Changes to a minibinder against a Thiotrichales DUF3305 protein

The target was a DUF3305 domain-containing protein from Thiotrichales.

Target sequence: MSTHHPETLPQALPIAAILEKRPSISRWADAYWTATGVIVGERSEPNATLLHTSNGIAQYLYPGLTARLHLDECESYYHNLKAPYPSGYIVASLAADGTPTPYHFTLSFDEANSYLQGSAQVYPVPLPPELYCWVEAYVLEHYAPELRKKRRLTDINDKGH

Starting binder sequence: MSKKEKKKMMKKLFRSMFRQFNEMMEEMMKENGGDSEESREEYNRYEQEFFQAFQQMYKKVMQ

This is the structural model for those sequences.
Amino acid sequence: MSTHHPETLPQALPIAAILEKRPSISRWADAYWTATGVIVGERSEPNATLLHTSNGIAQYLYPGLTARLHLDECESYYHNLKAPYPSGYIVASLAADGTPTPYHFTLSFDEANSYLQGSAQVYPVPLPPELYCWVEAYVLEHYAPELRKKRRLTDINDKGH
Amino acid sequence: MSKKEKKKMMKKLFRSMFRQFNEMMEEMMKENGGDSEESREEYNRYEQEFFQAFQQMYKKVMQ
Repeated sequence: MSTHHPETLPQALPIAAILEKRPSISRWADAYWTATGVIVGERSEPNATLLHTSNGIAQYLYPGLTARLHLDECESYYHNLKAPYPSGYIVASLAADGTPTPYHFTLSFDEANSYLQGSAQVYPVPLPPELYCWVEAYVLEHYAPELRKKRRLTDINDKGH
Repeated sequence: MSKKEKKKMMKKLFRSMFRQFNEMMEEMMKENGGDSEESREEYNRYEQEFFQAFQQMYKKVMQ
């Protein structure tokens, strides 16, 4: 029996996004939206399920997203993990009134940047520990930084070592 | 400059600017007392602003 199934890294994880609608402090400006987090796990709630309201702030859950990892994005994942606050990126379409509908989630800032070429809105969120560990394991397994890192270290070390 | 060349340049620029953004945020965090819930919220807010600002620059460069 192969120990790589199902003990290998999952190829995808279910994600639910948490977005907030906040009142504008300007009396003429519309409310604005921000993302506060993501939850790993399958959720059965419908999209835009109201979770909480307080002080004019309404918090909504958007299940039905999937985090997937791709071999060609590992360099982006590596750099994301080294940021001071590693992030996930919720990609949403906007209605005319600015209401977002999340439709994609990525751990690659390069992929997130590609969505900015259109009309999508990108909402960065904190990376929960389960996602961090999953991405780290994926990068360690599939990203061969020793060839690329050795070339970079050799470039730096050629002058200092 | 071809559209393909502009896209390649903008990808490199994005990576460089994002690295500098993160360096600046690390310095601000140290000056403001280190890692906290407030610093994480502030980072997330500035990161969203970074993506929005870059999007506007990208649109101008590609037109």

All structures and effects on binding below were computed, not measured, and reflect how a structure prediction model judged each interface.

Variant 1. R40W and Y43V changed two residues in the binder's second helix, both of which lay against target Y85. The predicted effect was negative, so the starting design remained the reference. Both new side chains still touched Y85, but binder S39 lost its hydrogen bond to it. Reshaping the surface around this tyrosine may have spoiled the fit.

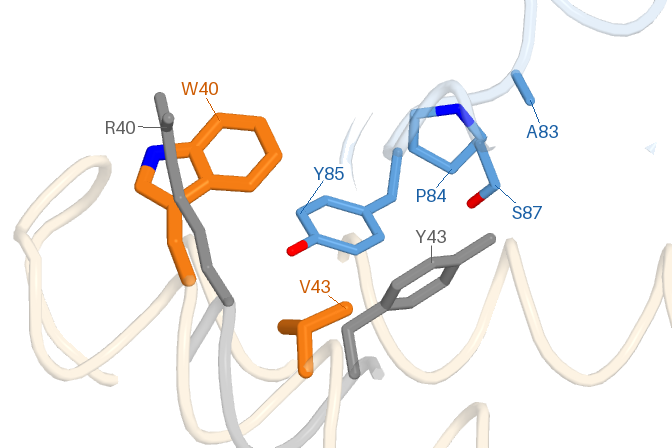
R40W and Y43V near target P84 and Y85, with old side chains gray, new ones orange and target residues blue. Only one of the repeated predictions is pictured each time, with dashes for its possible hydrogen bonds; the discussion ignores those that don't recur across predictions.

Variant 2. R15K, in the first helix, replaced the binder's salt-bridge partner for target D110, while K59E changed a second-helix residue with no stable target contact. This variant ranked lower. K15 only grazed target D110 and N113, and E59 stayed unengaged. Lysine kept the charge but perhaps lacked arginine's reach, although a cost from K59E could not be excluded.

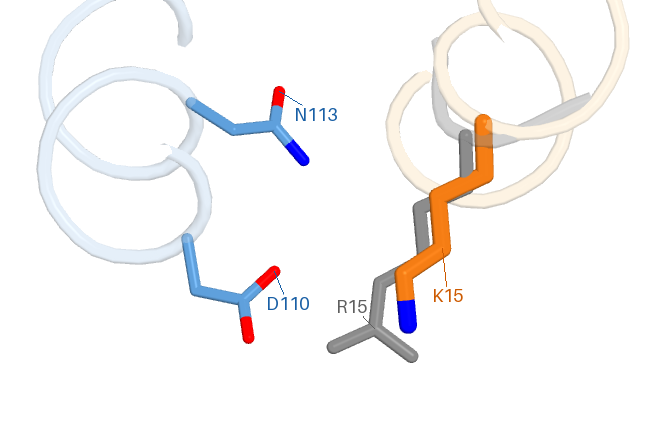
R15K near target D110 and N113, with the old binder superposed on the new pose.

Variant 3. Q55H and Y58F lay late in the second helix. Binder Q55 had touched target L116 and hydrogen-bonded to the backbone of L116 and A120, while Y58 rested on target Q117. The predicted effect was neutral, and neither change was kept. H55 touched L116 without the hydrogen bonds, and F58 met both L116 and Q117. Added packing may have offset the lost polar contacts.

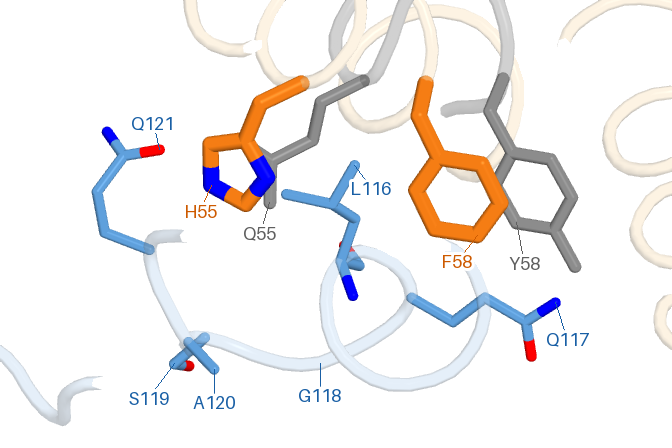
Q55H and Y58F beside target L116, Q117 and A120.

Variant 4. F51L changed a second-helix residue that sat against target Y89, L116 and V122. The result was a much better predicted binder and became the reference. L51 contacted target Y89, L116 and P124, while binder S39 and Y43 gained packing against target Y85 and P84, respectively. Leucine probably fitted this hydrophobic patch more comfortably than the rigid ring, letting the helix settle.

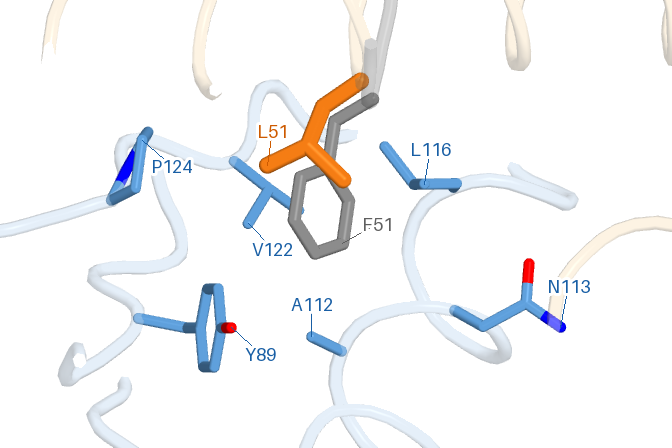
F51L among target Y89, L116, V122 and P124.

Variant 5. F14L replaced a first-helix ring that touched target F109 and N113, and L51I changed the leucine against target Y89, L116 and P124. The pair ranked below the reference. Both positions kept their partners, and I51 added target V122, so the contacts did not explain the drop. A smaller side chain at 14 or β-branching within the helix at 51 could have contributed.

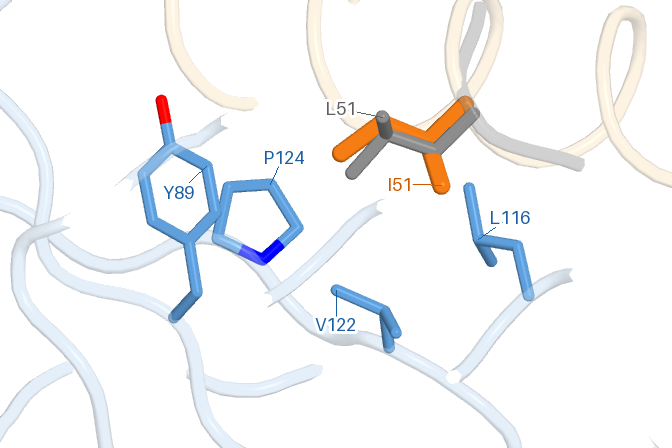
L51I beside target Y89, L116, V122 and P124.

Variant 6. L51E put an acid in place of the binder leucine that met target Y89, L116 and P124. The predicted effect was strongly negative. The binder could not be placed reliably, leaving no new contacts to interpret. Burying a charge in this largely nonpolar patch was the likely problem.

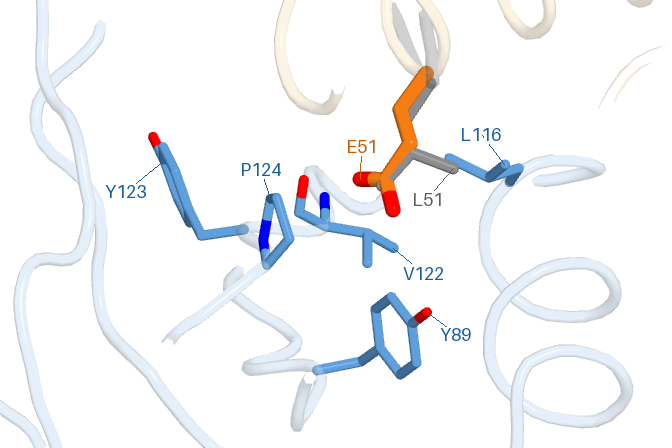
L51E near target Y89, L116 and P124, with the variant superposed on the earlier design's pose.

Variant 7. N22G and N44R changed one residue in each helix. Binder N22 had touched target P84, and N44 had hydrogen-bonded to the backbone of target P124. This was a far poorer predicted binder. G22 scarcely reached P84, and R44 lay against target P126 without the hydrogen bond. Either loss could have mattered, and glycine may also have loosened the first helix.

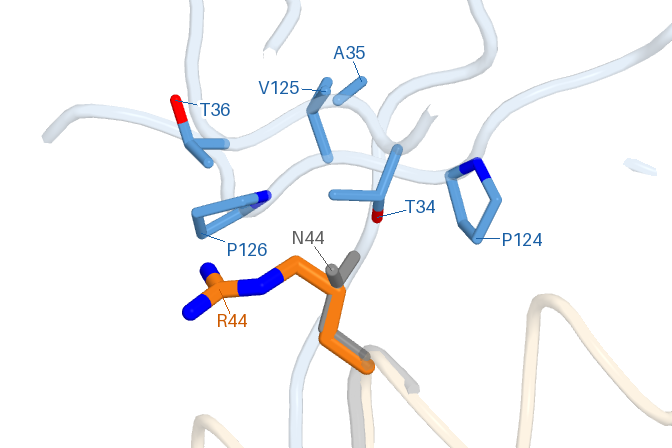
N44R near target A35, P124 and P126.

Variant 8. Q48Y replaced a second-helix glutamine that hydrogen-bonded to target T34 and the W33 backbone, and touched T34, Y123 and P124. The variant ranked level with the reference and was not kept. Y48 still met Y123 and P124, and both it and binder Q52 formed hydrogen bonds to target Q121. One set of polar contacts apparently substituted for another.

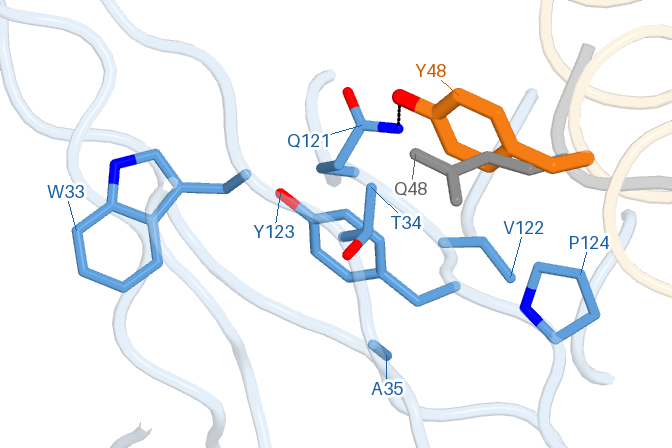
Q48Y among target W33, T34, Q121, Y123 and P124.

Variant 9. L51V shortened the binder side chain facing target Y89, L116 and P124. It ranked lower. V51 reached only target V122 and P124, and binder N44 and Q48 lost hydrogen bonds despite new contacts elsewhere. Valine was probably too short to span the patch, suggesting that shape mattered here as well as hydrophobicity.

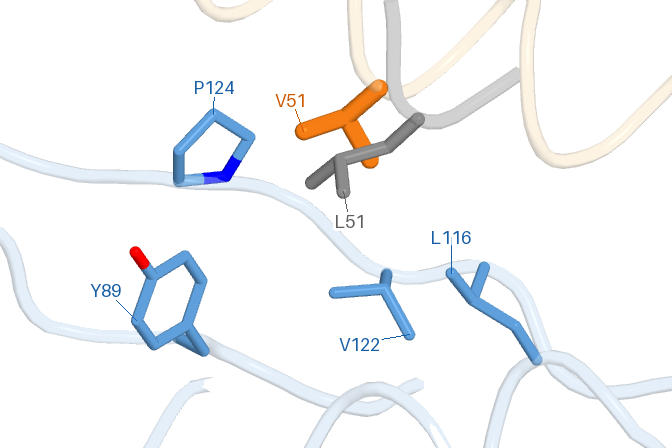
L51V near target Y89, L116, V122 and P124.

Variant 10. R15K again replaced the salt-bridge partner of target D110, now alongside D35W in the binder's connecting loop, where D35 had touched and hydrogen-bonded to target Y85. The predicted effect was strongly negative. K15 held no lasting contact. W35 lay on target P84 and Y85 without the hydrogen bond, and binder S39 and Y43 each lost a packing contact there. Two polar anchors had gone, and the bulky indole may have crowded its neighbors.

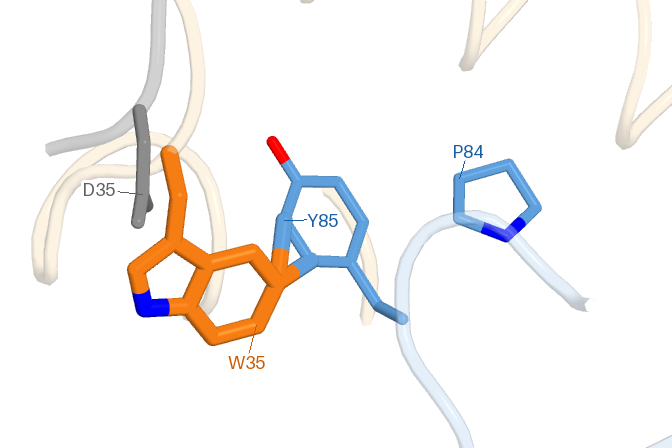
D35W beside target P84 and Y85.

Variant 11. R40Q alone replaced the binder arginine lying against target Y85. This made a poorer predicted binder. Q40 touched target Y85 and P126, but binder D35 lost its packing on Y85, S39 its hydrogen bond to Y85, and Y43 its contact with target P84. As in variant 1, arginine seemed to help keep this cluster organized.

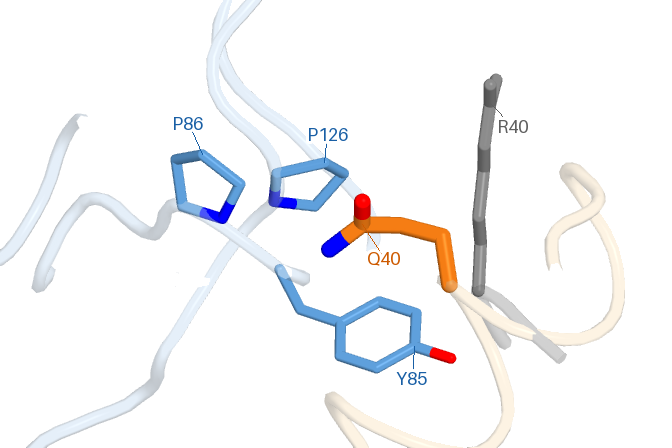
R40Q near target Y85 and P126.

Variant 12. E47V changed a second-helix glutamate that hydrogen-bonded to target S87 and Y89 and touched P124. The variant ranked below the reference. V47 kept only the P124 contact, and binder N44 moved its hydrogen bond from the backbone of target P124 to that of A35. The short, branched side chain probably offered too little in exchange for the lost hydrogen bonds.

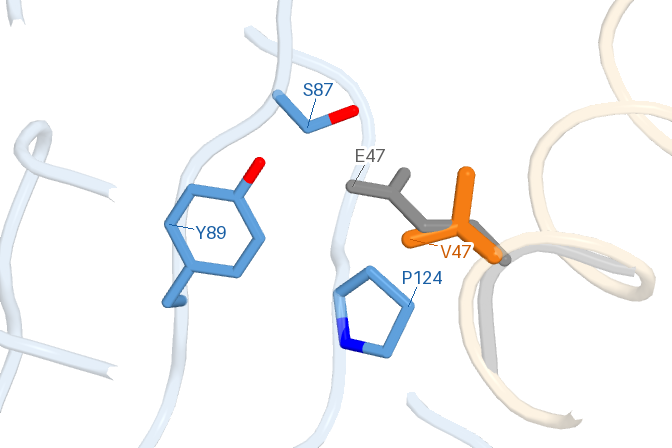
E47V near target S87, Y89 and P124.

Variant 13. F18Y added a hydroxyl to the first-helix ring against target F109, and E47M replaced the glutamate that bonded to target S87 and Y89 and touched P124. The predicted effect was positive, and this variant, still carrying L51, became the reference. Y18 stayed on F109, and M47 touched only P124. Binder N44 switched its hydrogen bond to the target A35 backbone and packed against P124, while L51 gained target V122. Valine at 47 had produced the same contacts, so they alone did not explain the gain. Methionine's length and flexibility may have helped, but its effect could not be separated from that of F18Y.

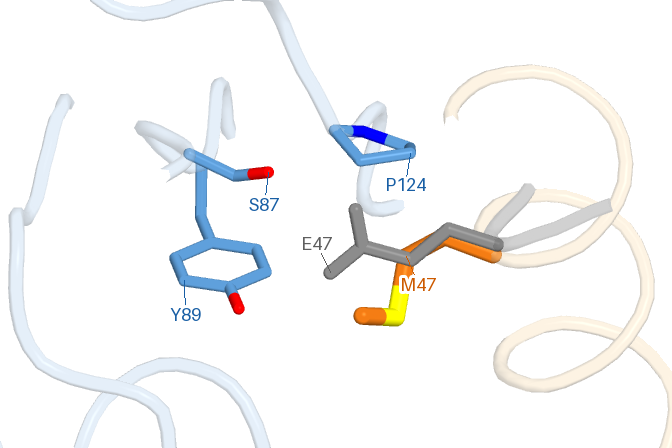
E47M near target S87, Y89 and P124.

Variant 14. K7L changed a first-helix lysine that only brushed target Q117, and M47F replaced the methionine on target P124. Together they ranked far lower. L7 settled against Q117 and F47 reached target S87, Y89 and P124, but binder N44 lost its contact with P124 and L51 its contact with target V122. The ring may have wedged the helix away, though K7L could share responsibility.

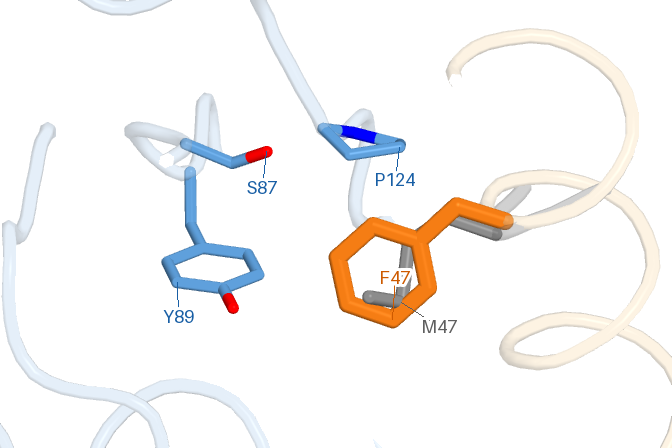
M47F against target S87, Y89 and P124.

Variant 15. F14L replaced the binder ring that now touched target F109, N113 and L116. It came with Q55E, at the glutamine that met L116 and hydrogen-bonded to the backbone of target L116, G118 and A120. The variant was a much poorer predicted binder. L14 no longer reached L116, E55 kept only its packing there, and binder N44 and Q48 also lost hydrogen bonds. Glutamate cannot normally donate to backbone carbonyls, and its charge may have been harder to accommodate than histidine was in variant 3. F14L may have added to the cost.

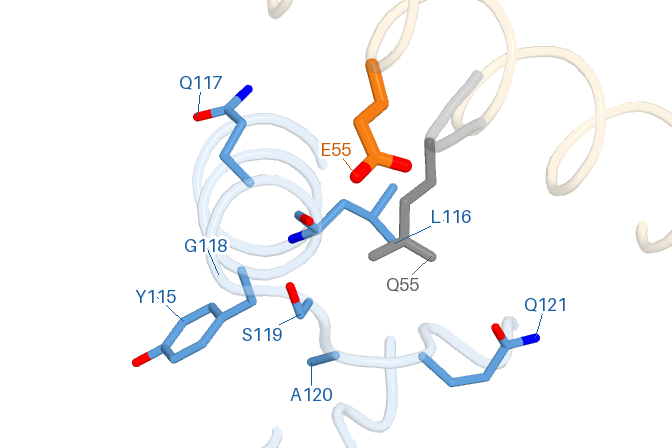
Q55E beside target L116, G118 and A120.

Variant 16. Y43V and M47Y changed binder residues one helical turn apart, which had touched target P84 and Y85, and target P124, respectively. The predicted effect was strongly negative. V43 kept only Y85, and Y47 met Y85 and P124. Binder Y18 and N44 gained hydrogen bonds, but M29 and D35 lost contact with Y85. Moving the ring along the helix apparently disrupted the cluster around that target tyrosine.

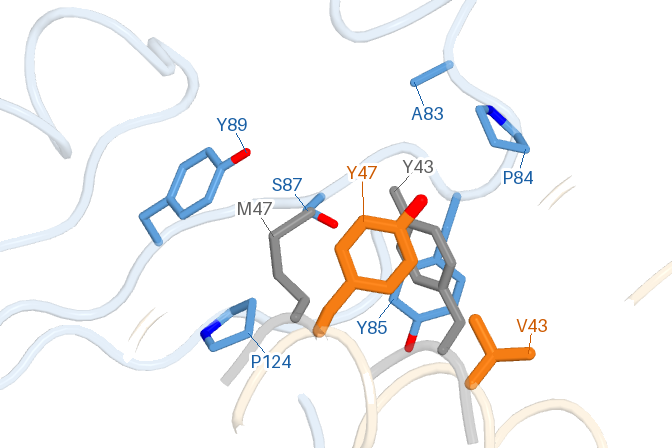
Y43V and M47Y near target P84, Y85, Y89 and P124.

Variant 17. Y58H replaced the binder tyrosine that rested on and hydrogen-bonded to target Q117. The ranking was essentially unchanged, and the reference stood. H58 kept the packing without the hydrogen bond, suggesting that this bond contributed little.

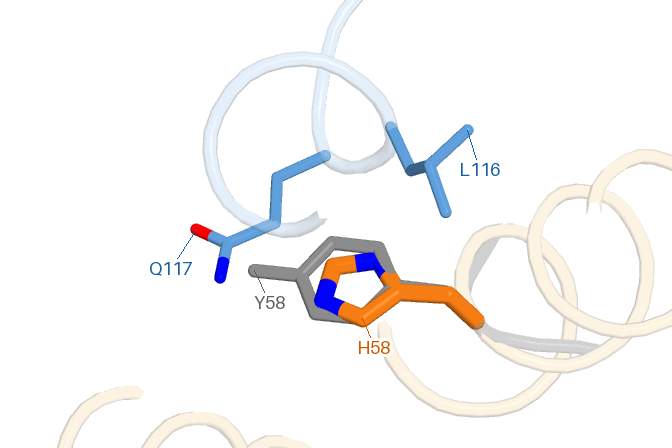
Y58H beside target L116 and Q117.

The best design was variant 13, carrying F18Y, E47M and F51L. It was a far better predicted binder than the start, with a confidently modelled interface.

Final binder sequence: MSKKEKKKMMKKLFRSMYRQFNEMMEEMMKENGGDSEESREEYNRYMQEFLQAFQQMYKKVMQ

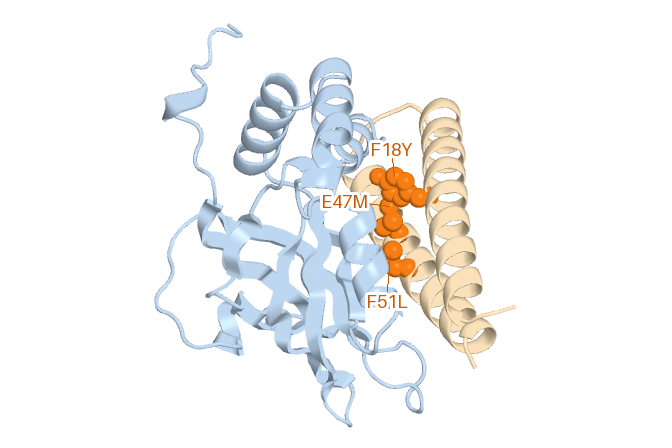
The final complex, with the target pale blue, the binder pale orange and side chains that differ from the start as orange spheres.

For this target, the predictions favored leucine at binder position 51, against target Y89, L116, V122 and P124. Phenylalanine and valine fared worse there, and glutamate much worse. Nearby, they favored M47 on target P124 together with Y18 on target F109. Valine at 47 ranked below glutamate, and rings at 47 fared badly, though only tested alongside other changes.

The predictions also favored preserving binder M29, D35, S39, R40 and Y43 around target Y85, an aromatic F14 against target F109, and R15 for the salt bridge to target D110. They supported keeping the amides of binder N22 on target P84, and of N44 and Q55 at the target backbone. Most of this evidence came from paired changes, with only R40 tested alone. Binder position 48 tolerated tyrosine, and 58 tolerated other rings. The main things to avoid were an acid at 51 and probably 55, loss of the salt bridge, and changes that unsettled the cluster around target Y85.